# Designing a minibinder for the transcriptional regulator GcvA

The target is the transcriptional regulator GcvA from Betaproteobacteria.

Target sequence: MTFRLPPMQALRAFEATARTHSLTKAAEALHVTHGAISHQIKALEEDIGVRLVERAGRGIRLTDEGERFAARVRGALAELAEAVREVAERTNPRQLRVSVVPSFAARWLIPRIGRFFAAHPDIDLDVRANNAYVDFNRDDADVAIRYGLGSWPGVIAEHVLDEVHFPVCSPRFAQGRLPERPEELSRHTLLRSEGEAWKPWFEAVGLDWPEPTRGPMFSDTAHTMQAAVDGQGIALARSTLLGSDVHNGLLVRLFDISVPGNRKYYLAYPPRLANSPKLALFRQWVLAEIAAEPSVPARGKGGRRAAPGTQARKRK

Starting binder: MRKIRIDDETGGLFLVSGRLSPDPADREAFRRELERAAERVRGTSAAELLTPENIEALVDAFS

Here is the predicted structure of the unmutated complex.
């Protein structure tokens, strides 16, 4: 006797819909259209003869059978991903697959990669830079570096690095007459980012100002920081995106106040890999690199360093 | 064995540990390989890994 399995596409479409409670979010997760997800789920229901989803007002929800089936499908997909990983381990024993958000990969990981290889010459890295949600059921990574709030079901998420925000500008901005007090920011162009608001920083320095509604708006904080390098205004920097810009004299930090971001960086992996030797070495290296680096540069003053020969460069 | 491979579909950057020979020609050839790779992935998130600054960091890492 044989049984017939539904197509993998249909099972994946259903599981993603079950997990996200949204055909649109499932389509985004699987990089297909909303119509393709809907078609696959309908085909699955016809194939097995059971209704799995139903309308719930303007959205969808699972039937009771849908909930039970989704749990079993999720477990089966996880087992297949584990089997693939075990084969890959035997055929690529040196390889560690790391999924990293693009900006952190570009601005933090790649610049440091030589030290990793010097410390661990027996490990090869497959670095995948994407914003994709970490889904270890897809067998796309062994470990991820994620930027977020730290809550992902079914994975270990270890906080490894804070994001902090502080104003920066070119040392030549305003002909070198840089603001010395936070109140003076009202006299200058503030560069705006869709990702990070100014208001928390205003509050931290005692200013009861609304979020700026004027000034250039950028979709990505890295672009606001580049605009600041070009002299276009004052940006609210993300500490993890500075690279060498302050060290190289392209940006100076204004004022002594920084504020923590609400999103942070996490090292994420499934519990089954918690004892992986390659993962442990990568984790230890990431933590050591973070501990060794100054986190916030010293305040700059009109194209001058804060004070010659003062405090050690403990700012990393 | 190649030190780097880019998966054009996923944008993955596979790095094989080890060193280039001390020959300056090998260093320059590797830089050119990275520059060609950056052009192939232009417009994707992988391109951000291969900025001119990061290309130099990779060349240094393997030199």
């Amino acid at each position: 006797m044989t049984f017939r399995l539904p197509p993998m596409q249909a099972l994946r479409a259903f599981e993603a819909t079950a997990r996200t409670h949204s055909l649109t979010k499932a389509a985004e997760a699987l990089h297909v259209t909303h119509g393709a997800i809907s078609h696959q789920i309908k085909a699955l229901e016809e194939d097995i003869g059971v209704r799995l989803v139903e309308r719930a007002g303007r959205g969808i929800r699972l039937t009771d059978e849908g909930e039970r089936f989704a749990a079993r499908v999720r477990g089966a997909l996880a087992e297949l991903a584990e089997a693939v990983r075990e084969v890959a381990e035997r055929t690529n024993p040196r390889q560690l697959r790391v999924s990293v958000v693009p900006s952190f990969a570009a601005r933090w990981l790649i610049p440091r990669i030589g030290r990793f290889f010097a410390a661990h010459p027996d490990i090869d890295l497959d670095v995948r830079a994407n914003n994709a949600y970490v889904d270890f059921n897809r067998d796309d990574a062994d470990v991820a570096i994620r930027y977020g709030l730290g809550s992902w079901p079914g994975v270990i998420a270890e906080h490894v690095l804070d994001e902090v925000h502080f104003p920066v500008c070119s040392p030549r901005f305003a002909q070198g007459r840089l603001p010395e007090r936070p109140e003076e920011l009202s006299r200058h162009t503030l560069l705006r980012s869709e990702g990070e608001a100014w208001k928390p920083w205003f509050e931290a320095v005692g200013l009861d100002w609304p979020e700026p509604t004027r000034g250039p708006m950028f979709s990505d904080t890295a672009h606001t920081m580049q605009a600041a390098v070009d002299g276009q205004g004052i940006a609210l920097a993300r500490s993890t995106l500075l690279g060498s810009d302050v060290h190289n004299g392209l940006l100076v930090r204004l004022f002594d106040i920084s504020v923590p971001g609400n999103r942070k960086y996490y090292l994420a992996y499934p519990p089954r890999l918690a004892n992986s030797p390659k993962l442990a070495l990568f984790r230890q290296w990431v933590l050591a690199e973070i501990a060794a680096e100054p986190s916030v540069p010293a305040r700059g003053k009109g194209g001058r360093r804060a004070a010659p020969g003062t405090q050690a460069r403990k700012r990393k | 064995m190649r030190k780097i491979r880019i998966d054009d579909e996923t944008g993955g950057l596979f790095l094989v540990s080890g060193r280039l020979s001390p020959d300056p020609a090998d260093r320059e050839a590797f830089r050119r390989e990275l520059e060609r790779a950056a052009e192939r992935v232009r417009g994707t998130s992988a391109a951000e890994l291969l900025t001119p600054e990061n290309i130099e960091a990779l060349v240094d890492a393997f030199s």

Every structure here, and the effect of every swap, is inferred from computer predictions rather than measured.

## 1. A61K

What does A61K do to predicted affinity for the target? It reduces it sharply. Ala61, on the binder's third helix, only grazes the target's Ile113 and Gly114. With lysine there, the mutant has no reliably modelled placement. A long, charged side chain may be hard to fit so close to the target's helix. The starting design remains the baseline.

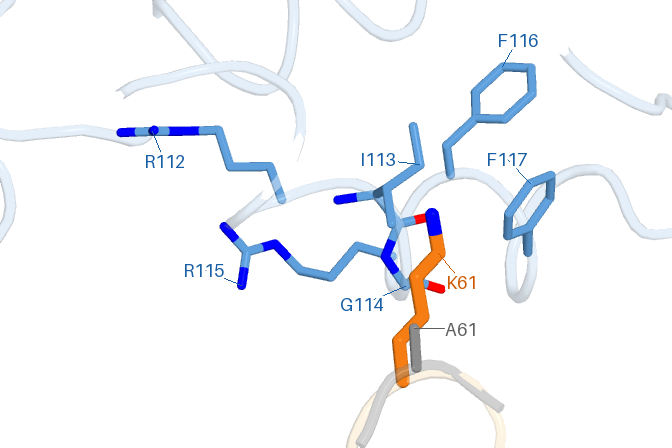
A61K laid onto the earlier pose near target Ile113, Gly114 and Phe117, with the old side chain gray, the new one orange and the target's residues blue. Only one of the repeated predictions is pictured each time, with dashes for its possible hydrogen bonds; some don't hold up in repeat predictions, and the text doesn't count them.

## 2. E48A

Is predicted binding worse or better with E48A? Better. Glu48, on the binder's second helix, brushes the target's Pro102, Ser103 and Ala106, whereas alanine brushes only Ala106. The gain may come from removing a charge that has no partner in this largely nonpolar patch. This mutant becomes the baseline.

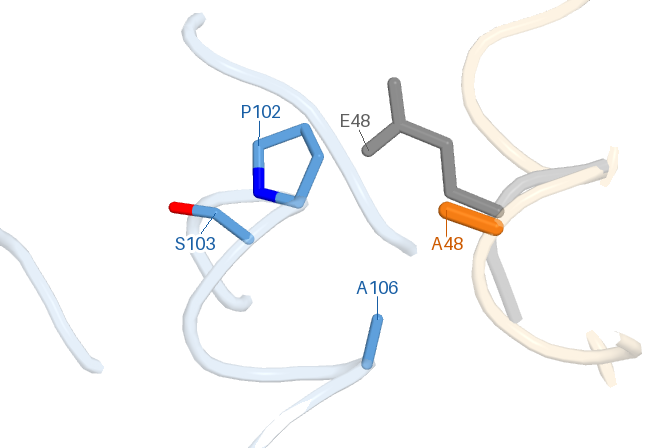
E48A beside target Pro102, Ser103 and Ala106.

## 3. L49Q and L58A

Is the mutant with L49Q and L58A predicted to bind worse than the baseline? Yes, far worse. The binder's Leu49 rests against target Ala105, Ile110 and Ala129, and its Leu58 meets Ile110 from the third helix. Making one polar and the other small leaves no dependable pose. Lost hydrophobic packing is a likely cause, though the swaps cannot be judged separately. Both leucines stay.

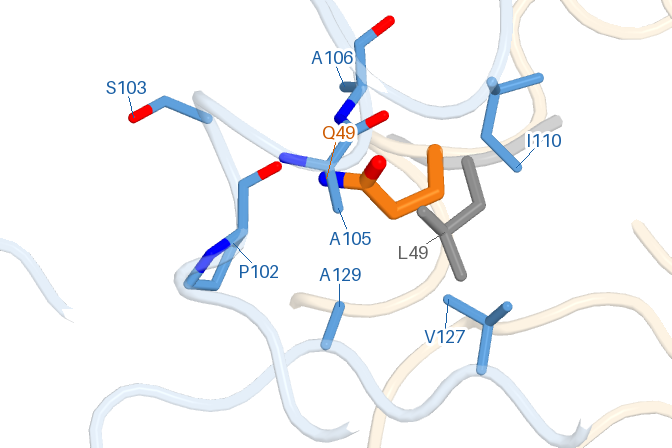
L49Q laid onto the earlier pose near target Ala105, Ile110 and Ala129.

## 4. G11N

How does predicted affinity respond to G11N? It falls steeply. Gly11, in the binder's second strand, has no lasting contact with the target, while asparagine lightly touches target Ala129 and Asn130.

The larger change is that the binder's strand slides along the target's. Binder Leu13 moves its backbone hydrogen bond from target Val127 to Ala129, and binder Leu15 bonds to Val127. Binder Phe14 leaves target Gln95 and Asp124 and picks up Arg128. This shifted pairing may account for the loss, and the baseline keeps its glycine.

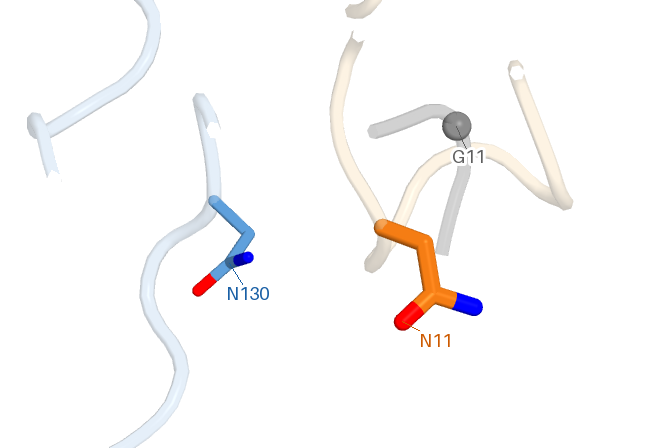
G11N near target Asn130, with the old binder laid onto the new pose.

## 5. G12S and S45P

Do G12S and S45P together make predicted binding worse or better? Better. In the binder's strand, Gly12 only skims target Asp126, Val127 and Arg128, but serine forms a hydrogen bond to Arg128. In the second helix, Ser45 gives up its hydrogen bond to the backbone of target Ala129, and proline sits lightly against Pro102, Ala129 and Asn130.

The new bond could help, as could a stiffer backbone, but neither swap can claim the credit alone. Both join E48A in the baseline.

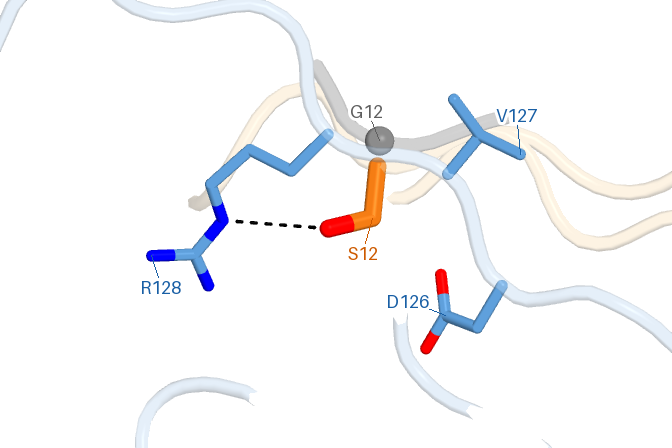
G12S beside target Asp126, Val127 and Arg128.

## 6. L15F

Is the L15F mutant a weaker predicted binder than the baseline? Yes, it is weaker. The binder's Leu15 lies against target Phe117 and makes a backbone hydrogen bond with Leu125. Phenylalanine keeps both and also reaches target Ile110, Ile113 and Val127. Elsewhere, binder Ser12 and Leu49 gain contacts, while Val16 loses its hold on target Asp124.

These contacts do not readily explain the decline, although the ring may crowd the site. Leucine is kept.

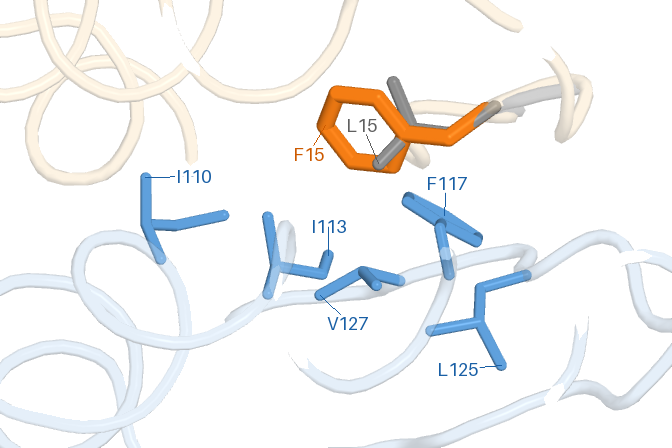
L15F among target Ile110, Ile113, Phe117, Leu125 and Val127.

## 7. L13A and L49R

What do L13A and L49R do to predicted affinity? They lower it greatly. In the baseline, binder Leu13 pairs with target Val127 through the backbone, and binder Leu49 nestles against Ile110 and Ala129. The mutant cannot be placed with confidence.

Alanine could still make the backbone bond, but might support the binder's fold less well, while arginine brings charge to a greasy patch. Either could be responsible, and neither is carried forward.

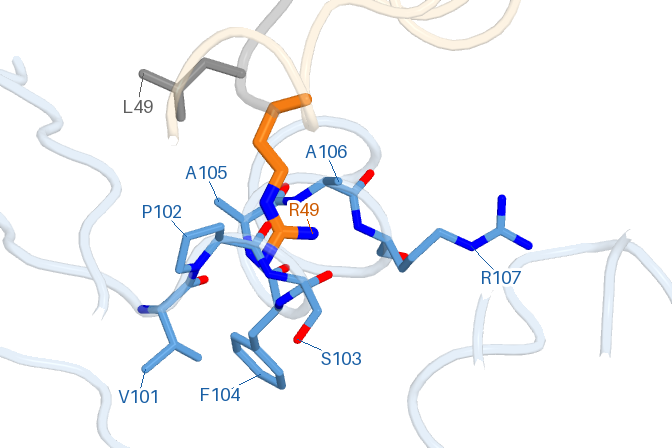
L49R laid onto the earlier pose near target Pro102, Ala105 and Ala106.

## 8. S17Q

Does S17Q leave predicted binding worse or better? Worse. Ser17, in a binder loop, hydrogen-bonds to target Arg94, Asp124 and the backbone of Pro121. Glutamine still lies against target Phe117 and Pro121 and keeps a bond from its own backbone to Asp124, but its side chain bonds to the backbones of His120 and Ile123 instead. The short serine probably suits the original polar network better, and it stays.

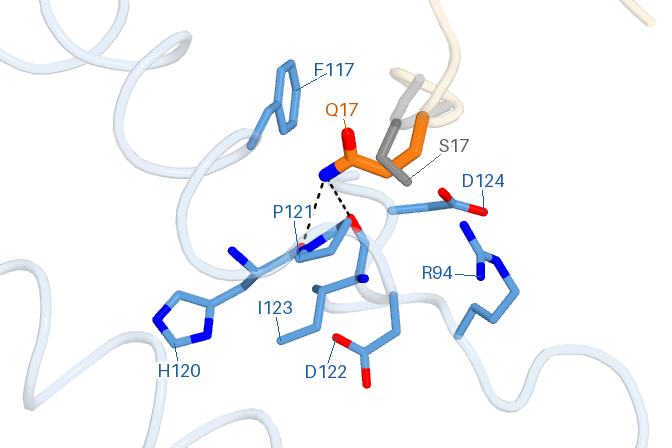
S17Q near target Arg94, His120, Pro121, Ile123 and Asp124.

## 9. F14A

Is the F14A mutant expected to bind less well than the baseline? Yes, less well. The ring of binder Phe14 lies across target Gln95, Asp124, Leu125 and Asp126. Alanine retains only a faint touch on Leu125 and Asp126. Although binder Ser12 gains packing against target Arg128, that apparently cannot replace a broad ring covering the strand surface. The baseline is unchanged.

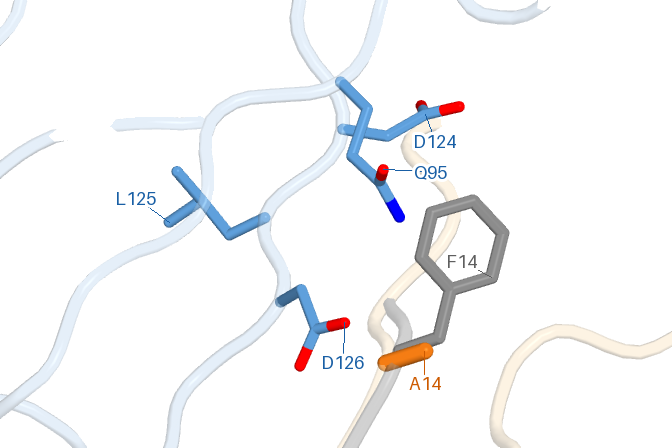
F14A over target Gln95, Asp124, Leu125 and Asp126.

## 10. G11N and A48I

What happens to predicted affinity with G11N and A48I? It stays about the same. Binder Gly11 now grazes target Val127, whereas asparagine makes a backbone hydrogen bond with Ala129. Binder Ala48 rests on target Pro102 in this baseline, and isoleucine extends that contact to Ala106.

G11N was very costly alone on an earlier baseline, so its effect seems to depend on context. The difference could come from A48I or from the swaps since adopted at positions 12 and 45. With no clear gain, the baseline stands.

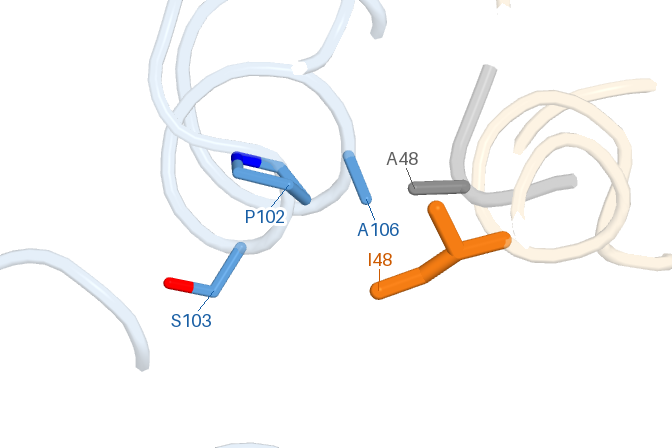
A48I beside target Pro102, Ser103 and Ala106.

## 11. L15R and F62L

Is modelled binding worse or better with L15R and F62L? Much worse. Binder Leu15 and Phe62 both press on target Phe117. The mutant adopts a different pose, in which Leu62 still meets Phe117 but Arg15 does not. The arginine loses the backbone bond to target Leu125 and forms a salt bridge with Asp126, close to the like charge of Arg128.

A charge probably sits poorly in the hydrophobic spot that Leu15 fills, though F62L may contribute too. Both swaps are dropped.

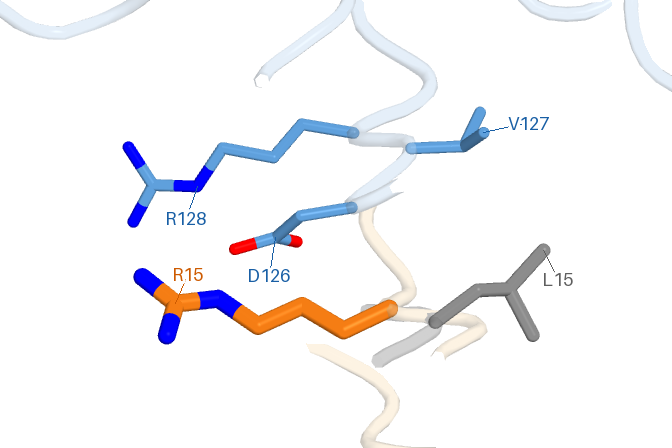
L15R near target Asp126, Val127 and Arg128, with the old binder laid onto the new pose.

## 12. L13F

Does the L13F mutant fall below the baseline in predicted binding? Yes, far below. Binder Leu13 makes a backbone hydrogen bond with target Val127. Phenylalanine bonds to Ala129 instead and packs against Ile110 and Ala129.

As the pose shifts, binder Leu15 loses its backbone bond to target Leu125, and binder Phe14 trades Gln95 and Asp124 for Arg128. This resembles the slippage with G11N alone, and suggests that the ring does not fit the original strand alignment. Leu13 stays.

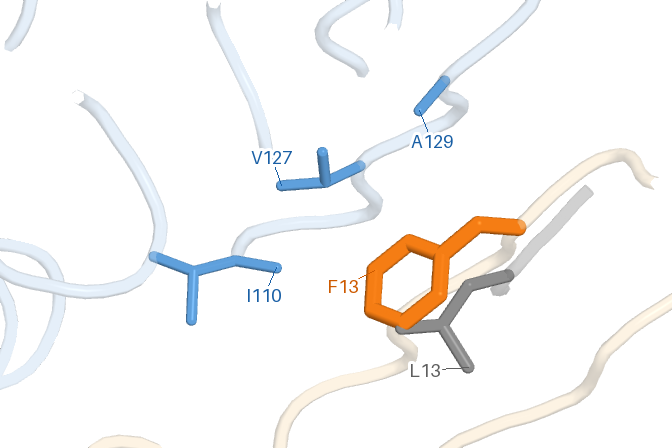
L13F near target Ile110, Val127 and Ala129, with the old binder laid onto the new pose.

## 13. F14Y

What does F14Y do to predicted affinity? It leaves it roughly unchanged. Like Phe14, the binder's tyrosine covers target Gln95, Asp124 and Asp126. It adds a hydrogen bond to Asp124 but no longer packs against Leu125. Taken with F14A, this suggests that the ring matters more than the added bond. The baseline keeps phenylalanine.

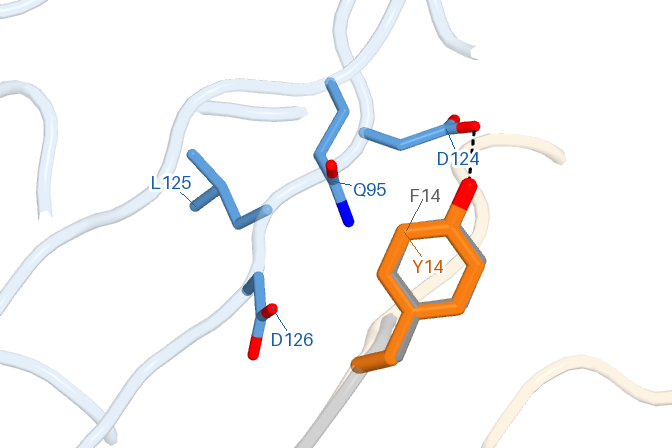
F14Y over target Gln95, Asp124, Leu125 and Asp126.

## 14. S17R and A61E

Is predicted binding worse or better with S17R and A61E? Far worse. The swaps replace binder Ser17, with its bonds to target Arg94, Pro121 and Asp124, and binder Ala61, which skims Ile113 and Gly114. No trustworthy pose emerges.

Larger side chains have already fared poorly at each position, so either swap could be at fault, and arginine might also be repelled by target Arg94. Neither is adopted.

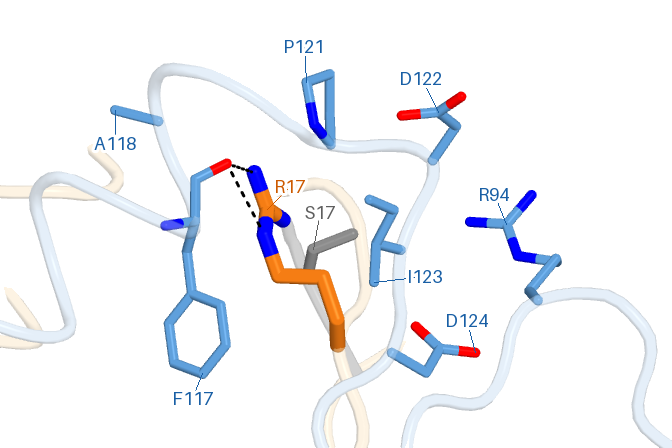
S17R near target Arg94, Phe117, Pro121 and Asp124.

## The best design and what GcvA wants

The best design carries G12S, S45P and E48A. It is predicted to bind far better than the starting design, with a confidently modelled interface.

Final binder: MRKIRIDDETGSLFLVSGRLSPDPADREAFRRELERAAERVRGTPAAALLTPENIEALVDAFS

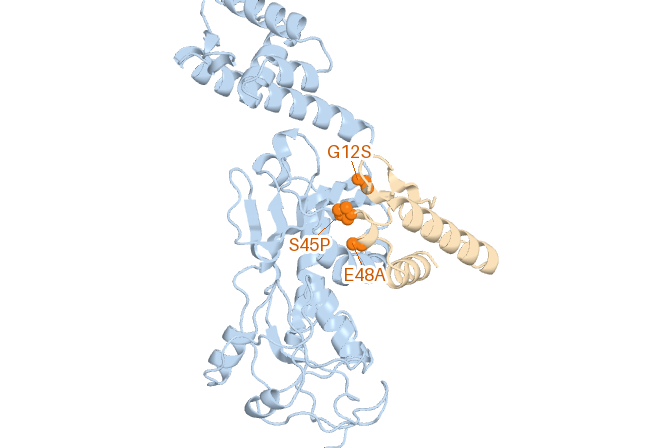
The whole final complex, with the target pale blue, the binder pale orange and the side chains that differ from the start as orange spheres.

The predictions favor a binder strand whose Leu13 and Leu15 pair through the backbone with target Val127 and Leu125. Leucine is preferred to phenylalanine at both positions. Between them, position 14 wants an aromatic ring, phenylalanine or tyrosine, over target Gln95, Asp124 and Asp126. Small polar residues flank this stretch: binder Ser17 bonds to target Arg94, Pro121 and Asp124, and binder Ser12, favored together with Pro45, bonds to Arg128.

The binder's helices supply nonpolar packing, with Leu49 and Leu58 on target Ile110 and Phe62 on Phe117, although these were changed only in combination with other swaps. Binder Asn54, never varied, bonds to the backbone of target Ala106. Alanine is favored over glutamate at binder position 48 and over lysine at position 61.

The predictions argue against charge in the hydrophobic patches, long side chains at positions 17 and 61, and swaps that slide the strand out of alignment, even when they add contacts.